# Side chains at a minibinder's interface with topoisomerase 6

The target is the Topo IIA-type catalytic domain of type 2 DNA topoisomerase 6 subunit A from *Methanosarcina mazei*.

Target sequence: KGDALAREKLLEIAEKIYNQFEEEVVPSVSLPSRTKANLEYSDESDVWVYGDRESERSAKTVKGAFQLLKTTYATDFLINEHLARNRGSTLRELYYISEGWDYAKFKEQGESDRLIEDLEILTSLQREYFHMRPEEDGA

Starting minibinder sequence: SFDHQMLLLIMLLIFAQLVMDDIEYKQDTTRAGKDFYRRARAMKKRAEEGLVQVAAEEAEYNRRTGRKPR

Backbone model:
């Protein structure tokens, strides 16, 4: 139900990138620019959201390829460990899990935060759909 | 660059596998689904072979130039 929707949305990311490889196009995704200048207050939801400014996360550069590869490993992990095995992780645990991702391991804890935010944006689902758990202190 | 090629091939490998797994999960036996699975399997194999080739090319480059492996 909810897991099926989460799986579907994560696989849409994977298929979108995979299709770019088949088309022999350098893979990319678009995400909102994460700057104060791009923050807009939403009266409907009573929270700050990102506006119309976007940045492309493209694998045409080594830096962009590293960023997309982290997204790739996370997408795979959420599908195959969280959803498939009914498991969950905190952001801190995800950071330590990334140590097994070779080229894509996180250099700092904040990367797991930003990556999960990316996935929420790309799927239009809150992180709880992917079985991300709140930190122990925040429970 | 060698790093860049490696990153792309790893990404392809993972996503090709995810697509194949999804077709199996959905039990998609349509002609379109079987064709997509076959193409993804071929792309996965190309990625695997590509990773071996890039690693070999980097090793040869390092030997010729004296550059240390990463």

All structures and binding effects described here are predicted by computation, and none has been measured.

## Around the target's Tyr18 and Phe21

The first design carries p.Phe36Leu in the binder's second helix, where Phe36 rests against the target's Glu15 and Tyr18. It ranks about level with the starting sequence, which remains the incumbent. Leu36 only grazes Tyr18, which suggests that the ring's broader contact adds little.

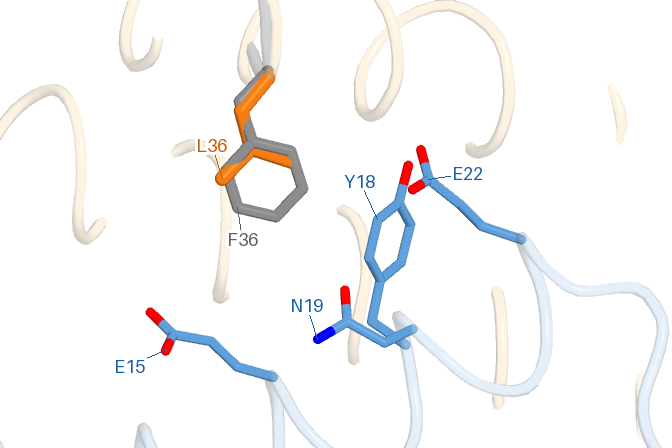
Substitution p.Phe36Leu, with the old side chain gray, the new one orange, and target residues including Glu15 and Tyr18 blue. Only one of the repeated predictions is pictured each time, with dashes for its possible hydrogen bonds; only those that persist from model to model count as bonds in the text.

In p.Phe15Leu/p.Asp22Phe/p.Ala40Tyr, both helices change. On the first, Phe15 touches the target's Ala14, Ile17 and Thr72, while Asp22 forms a salt bridge with target Arg7 and meets Leu11. On the second, Ala40 lies against target Tyr18 and hydrogen-bonds to it through the backbone. The design ranks far worse. The binder can no longer be placed reliably on the target, so there are no new contacts to interpret. A tyrosine at position 40 might crowd Tyr18, but that substitution is not tested alone.

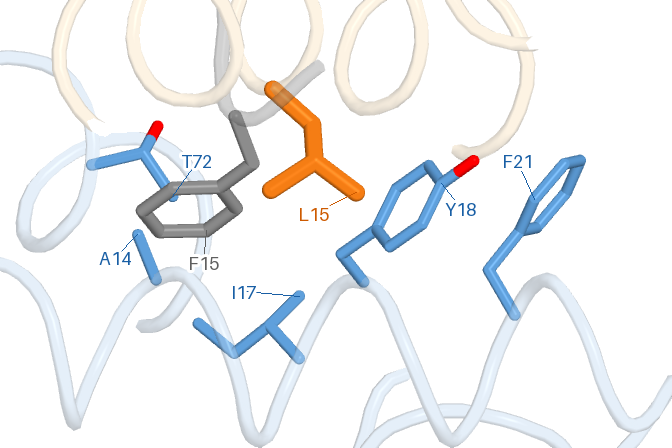
The site of p.Phe15Leu, with target Ala14, Ile17, Tyr18, Phe21 and Thr72.

The substitution p.Leu12Ala shortens a first-helix side chain that spans the target's Tyr18 and Phe21. It is expected to hurt. Ala12 reaches only Phe21, and binder Leu18 loses target Ile79. Reduced hydrophobic cover over Tyr18 is a plausible cost, at least with the neighbouring binder residues unchanged.

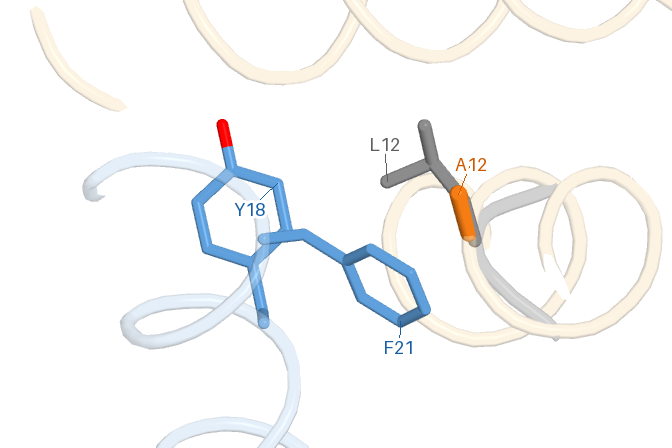
Substitution p.Leu12Ala beside target Tyr18 and Phe21.

The design p.Ile10Leu/p.Leu12Ala/p.Tyr25Phe combines that truncation with two more first-helix changes. Ile10 contacts the target's Leu69, Tyr73 and Tyr103, and Tyr25 lies along target Arg7. The modelled interface deteriorates sharply. Leu10 keeps only Leu69 and Ala12 only Phe21, while Phe25 stays on Arg7. Binder Leu7 also loses target Tyr103, and binder His4 slips from target Lys60 and Thr61. These scattered losses may add up, though no single substitution can be blamed.

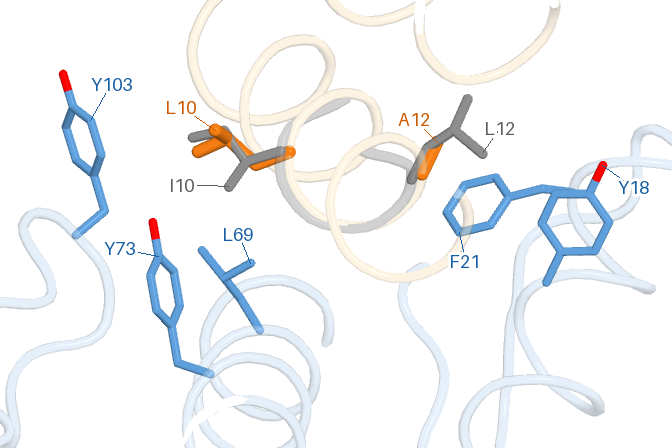
Substitutions p.Ile10Leu/p.Leu12Ala, with target Tyr18, Phe21, Leu69, Tyr73 and Tyr103.

## The edge at the target's Arg7

On its own, p.Asp22Phe replaces the carboxylate that pairs with target Arg7 by an aromatic ring. The ranking hardly moves, and the incumbent stays. Phe22 lies against the target's Glu8, Leu11 and Glu15, and binder Tyr25 gains a hydrogen bond to the backbone of target Ala4. The new contacts seem to offset the lost salt bridge and some lost packing elsewhere.

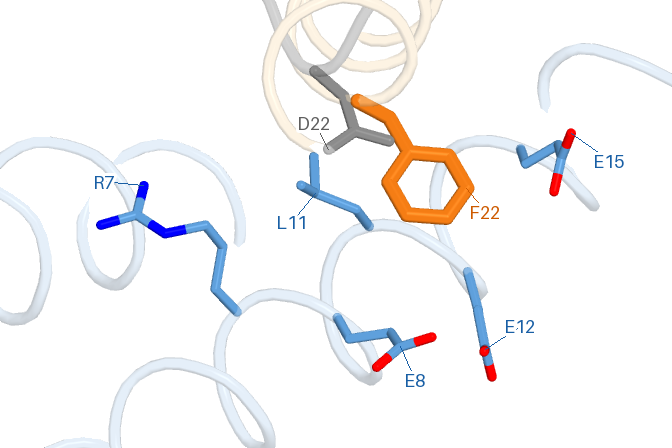
Substitution p.Asp22Phe near target Arg7, Glu8, Leu11 and Glu15.

With p.Tyr25Gln, the ring resting on target Arg7 becomes a flexible amide. This design ranks worse. Gln25 hydrogen-bonds to Arg7, but an exposed hydrogen bond competes with water and may be worth less than a broad ring laid against the arginine.

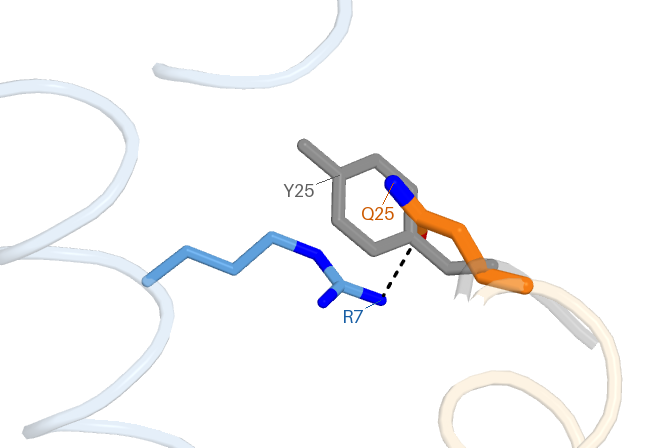
Substitution p.Tyr25Gln beside target Arg7.

## Along the binder's first helix

Next comes p.Ile10Leu/p.Leu12Ala/p.Phe15Leu. The outgoing residues cover the middle of the target site: Ile10 on Leu69, Tyr73 and Tyr103, Leu12 on Tyr18 and Phe21, and Phe15 on Ala14, Ile17 and Thr72. The modelled interface improves, and this design becomes the incumbent, carrying all three substitutions forward.

Leu15 keeps the phenylalanine's partners and adds target Tyr18 and Phe21. Leu10 touches Leu69 and Tyr103, and Ala12 touches Phe21. The substitutions at positions 10 and 12 fare badly alongside p.Tyr25Phe, so context evidently matters. One reading is that Leu15 supplies the cover on Tyr18 that Ala12 gives up, although its contribution is not isolated.

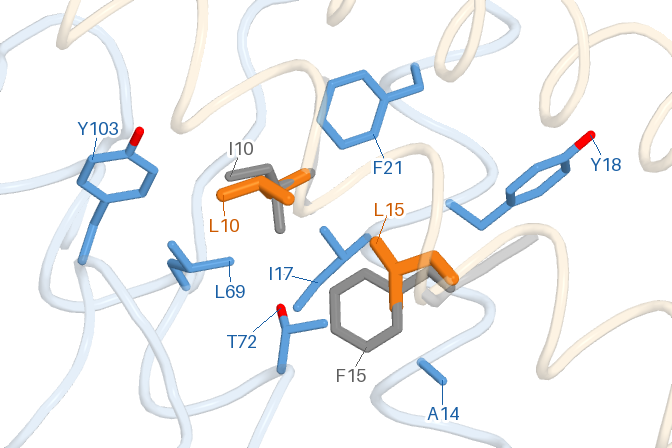
Substitutions p.Ile10Leu/p.Phe15Leu among target residues including Tyr18, Phe21, Leu69 and Tyr103.

The substitution p.Tyr25Trp enlarges the ring that lies on target Arg7. It is predicted to be about neutral and is not kept. Trp25 holds the same contact, consistent with either ring serving here. Elsewhere, the binder gains contacts with target Tyr18 and loses some with Tyr103.

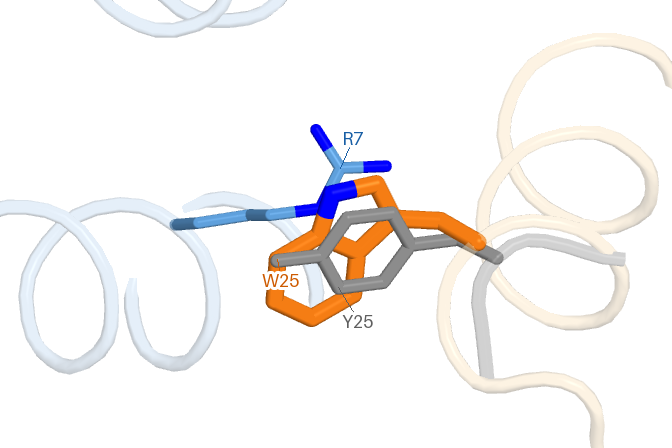
Substitution p.Tyr25Trp next to target Arg7.

Binder Ile14 faces the target's Thr72, Tyr73 and Asp76, and p.Ile14Thr gives it a smaller side chain bearing a hydroxyl. The design ranks slightly better and takes over as the incumbent. Thr14 has the same partners, so the contacts do not explain the gain. A partly polar residue may simply suit these polar neighbours.

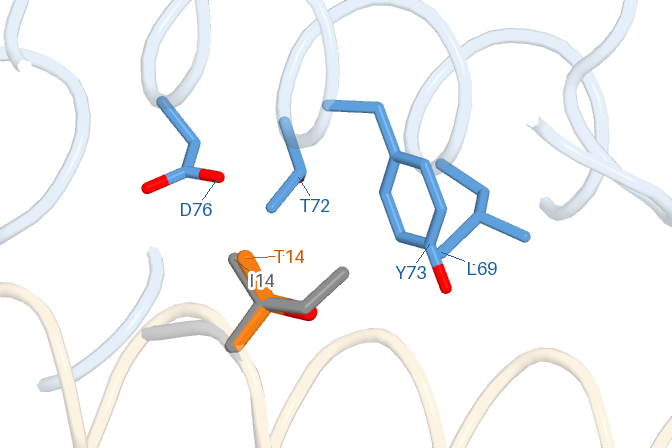
Substitution p.Ile14Thr facing target Leu69, Thr72, Tyr73 and Asp76.

In the incumbent, Leu8 touches target Phe21, Thr14 meets target Thr72, Tyr73 and Asp76, and Ala16 just brushes target Tyr18. The design p.Leu8Met/p.Thr14Leu/p.Ala16Val changes all three. It is expected to hurt considerably. Met8 extends to the target's Pro27 and Ala59, and Val16 settles on Tyr18, but Leu14 loses Asp76 and binder Met11 loses target Leu69. Longer or bulkier side chains may disturb how the helix sits, even while making contacts of their own.

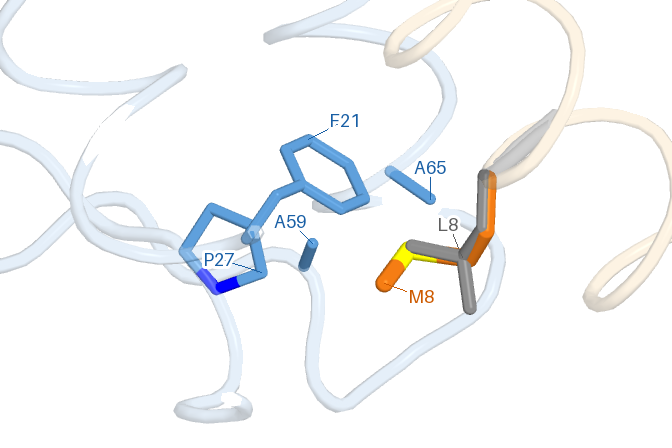
Substitution p.Leu8Met with target Phe21, Pro27, Ala59 and Ala65.

The design p.Met11Leu/p.Leu18Met/p.Met43Tyr alters the centre of the interface and its flanks. Met11 nestles among the target's Phe21, Leu68, Leu69 and Thr72, Leu18 meets target Asp76, and Met43, on the second helix, covers target Tyr18, Phe21 and Glu22. The result is roughly a tie, leaving the incumbent in place. Leu11 keeps the same partners, Met18 adds target Ala14 and Thr75, and Tyr43 gives up Glu22. Binder Leu7, Leu10 and Thr14 also shed some contact, so gains and losses may cancel.

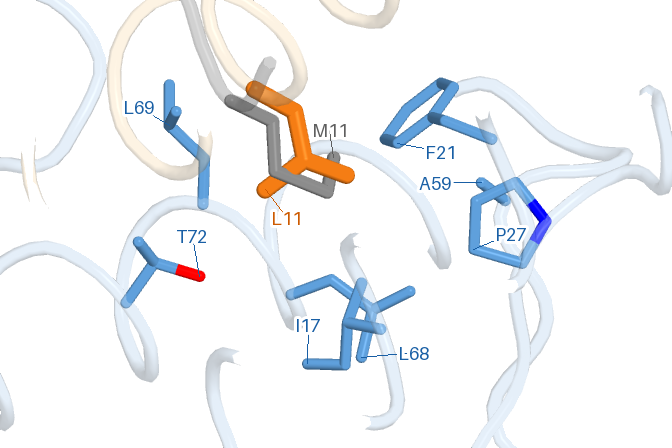
Substitution p.Met11Leu among target residues including Phe21, Leu68, Leu69 and Thr72.

## The patch around the target's Phe66

In p.Gln5Arg/p.Leu7Ala/p.Phe36Leu, the outgoing Gln5 has no stable partner, Leu7 touches the target's Ala65, Phe66 and Tyr103, and Phe36 touches target Tyr18. The ranking is essentially unchanged, and the design is set aside. Arg5 finds no partner either, and Leu36 stays on Tyr18. Ala7 loses Tyr103 while binder Asp3 gains Phe66, possibly an even exchange in this combination.

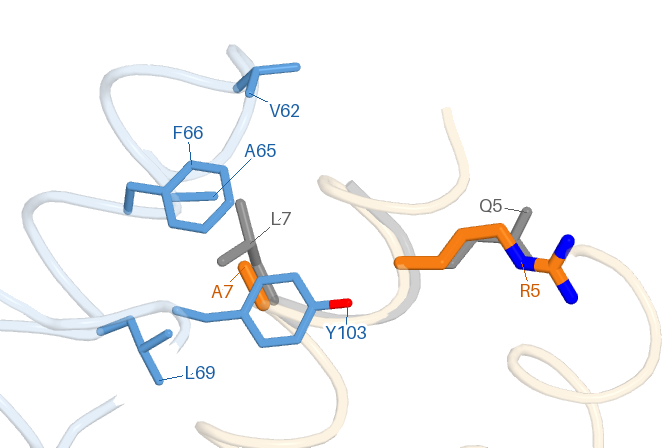
Substitutions p.Gln5Arg/p.Leu7Ala, with target residues including Ala65, Phe66 and Tyr103.

Near the start of the first helix, p.Asp3Leu replaces an acid that only skims target Tyr103. The design ranks about the same and is not adopted. Leu3 spreads over the target's Val62, Phe66 and Tyr103, so extra hydrophobic contact at this end appears to bring little.

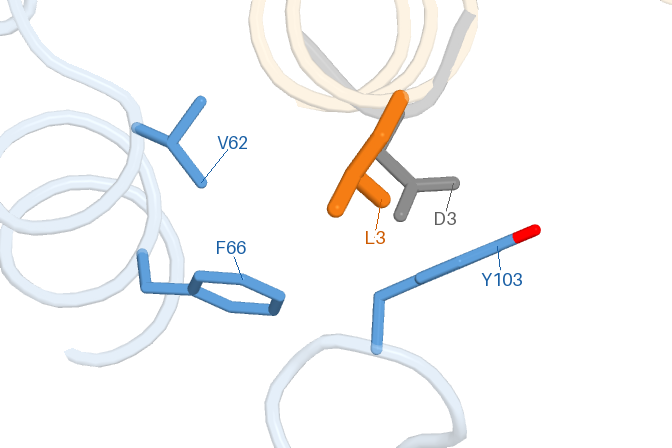
Substitution p.Asp3Leu beside target Val62, Phe66 and Tyr103.

One helical turn along, p.Leu7Trp puts a large ring where leucine meets the target's Ala65, Phe66 and Tyr103. The modelled interface deteriorates. Trp7 adds target Val62 and Leu69, but both it and binder Leu10 lose Tyr103. The indole may be too bulky to fit without disturbing its neighbours.

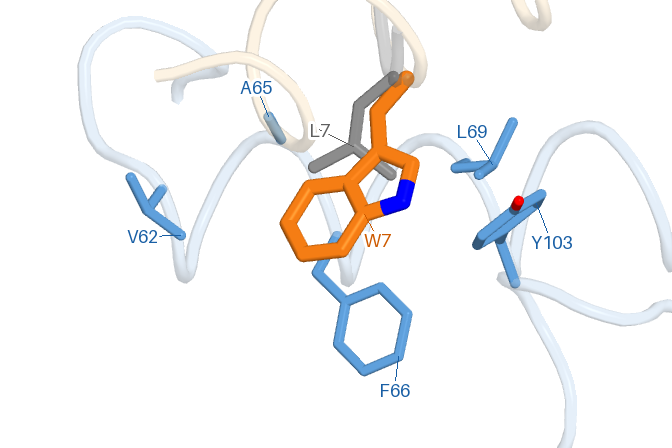
Substitution p.Leu7Trp with target Val62, Ala65, Phe66, Leu69 and Tyr103.

## The two ends of the interface

The substitution p.Tyr25Asp exchanges the ring on target Arg7 for a negative charge. It ranks slightly worse. Asp25 forms a salt bridge with Arg7, but binder Asp22 loses its own. The binder thus seems to relocate an existing charge pair at the price of an aromatic contact.

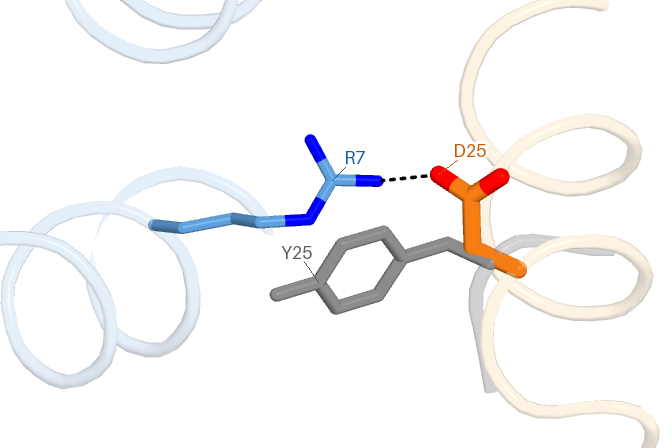
Substitution p.Tyr25Asp facing target Arg7.

At the binder's amino terminus, p.Ser1Tyr changes a loop residue that makes only glancing contact with target Val62. The modelled interface deteriorates greatly. Tyr1 finds no lasting partner. Far away, binder Asp22 loses its salt bridge to target Arg7, while binder Arg70 gains one to target Asp102. These shifts do not readily explain so large a drop.

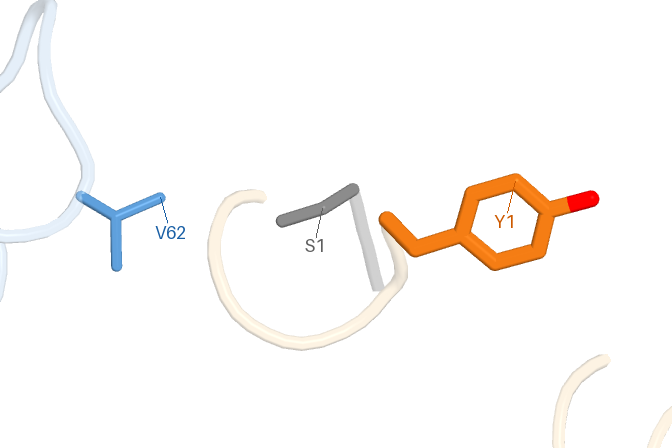
Substitution p.Ser1Tyr, shown with target Val62.

## From the target's Phe21 to Phe66

Within the first helix, p.Ala12Pro replaces the alanine that touches target Phe21. No appreciable change is predicted, and alanine stays. Pro12 keeps the contact, perhaps because it too is compact. Proline lacks a backbone amide hydrogen and usually strains a helix, so this apparent tolerance deserves caution.

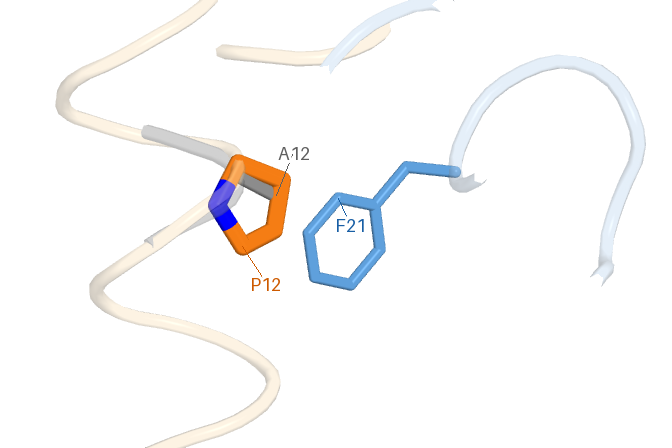
Substitution p.Ala12Pro beside target Phe21.

Applied alone, p.Leu7Ala trims the side chain lying on the target's Ala65, Phe66 and Tyr103. It is expected to help slightly, and the design becomes the incumbent. Ala7 retains Ala65 and Phe66, while binder Asp3 gains Phe66 and binder His4 gains target Thr61. A small residue may let this end of the helix settle, in keeping with the poorer result for tryptophan. The effect is modest enough to go unseen alongside p.Gln5Arg/p.Phe36Leu.

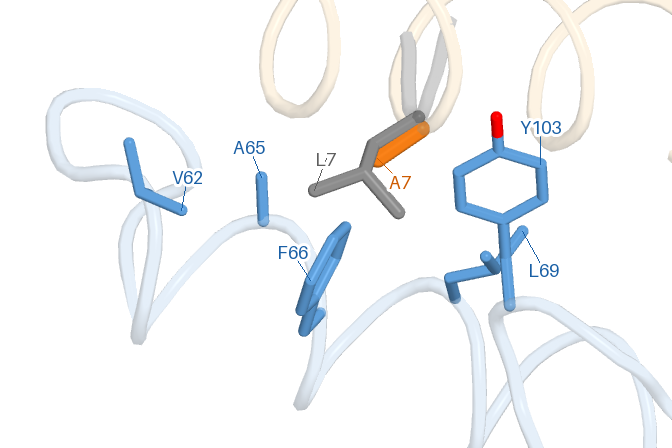
Substitution p.Leu7Ala with target Val62, Ala65, Phe66, Leu69 and Tyr103.

The design p.His4Tyr/p.Ala7Leu/p.Arg39Lys restores that leucine and alters two polar contacts. His4 hydrogen-bonds to the backbone of target Ala59 and touches Thr61 and Val62, Ala7 meets target Ala65 and Phe66, and Arg39, on the second helix, forms a salt bridge with target Glu22. The design ranks on a par with the incumbent, which is retained. Tyr4 preserves the hydrogen bond, Leu7 regains target Tyr103, and binder Asp3 hydrogen-bonds to that tyrosine. These contacts may compensate for Lys39, which scarcely reaches Glu22.

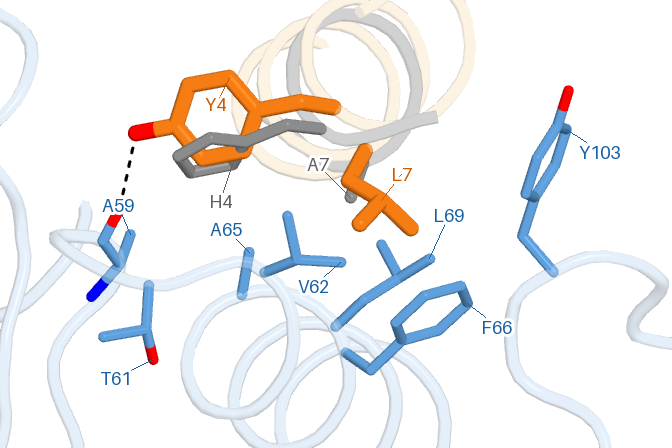
Substitutions p.His4Tyr/p.Ala7Leu, with target residues including Ala59, Val62, Phe66 and Tyr103.

## The whole interface

The best design overall carries p.Leu7Ala/p.Ile10Leu/p.Leu12Ala/p.Ile14Thr/p.Phe15Leu. It ranks far better than the starting sequence, and its interface is predicted with confidence.

Final sequence: SFDHQMALLLMALTLAQLVMDDIEYKQDTTRAGKDFYRRARAMKKRAEEGLVQVAAEEAEYNRRTGRKPR

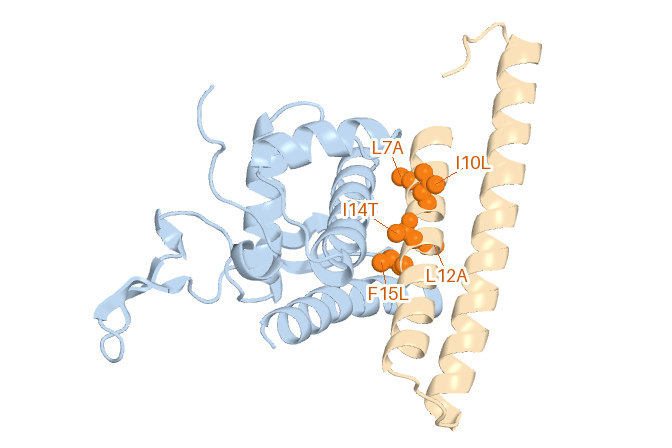
The final complex, with the target pale blue, the binder pale orange and the side chains that differ from the start as orange spheres.

The predictions favor a helix that lays medium-sized hydrophobic side chains across the middle of the site. Binder Leu10 covers the target's Leu69 and Tyr103, Met11 sits among target Phe21, Leu68, Leu69 and Thr72, and Leu15 reaches from target Ala14 to Tyr18 and Phe21. Around this core, they lean slightly toward alanine at binder position 7 and a small polar threonine at 14. Alanine at 12 is favored only in company with Leu10 and Leu15.

At the margins, the predictions favor tyrosine or tryptophan at binder position 25, against target Arg7. The best design also keeps a hydrogen bond from His4 to target Ala59, second-helix contacts with target Tyr18, and salt bridges from Asp22 and Arg39 to target Arg7 and Glu22, though each bridge can be lost in a design that ranks about the same.

On the binder, the predictions argue against tryptophan at 7, tyrosine at 1, glutamine or aspartate at 25, and shortening Leu12 alone. They also disfavor the combinations that include tyrosine at 40 or larger residues at 14 and 16, without singling out a cause. Added contacts often bring no predicted gain against this target, so each side chain is best judged together with its effect on its neighbours.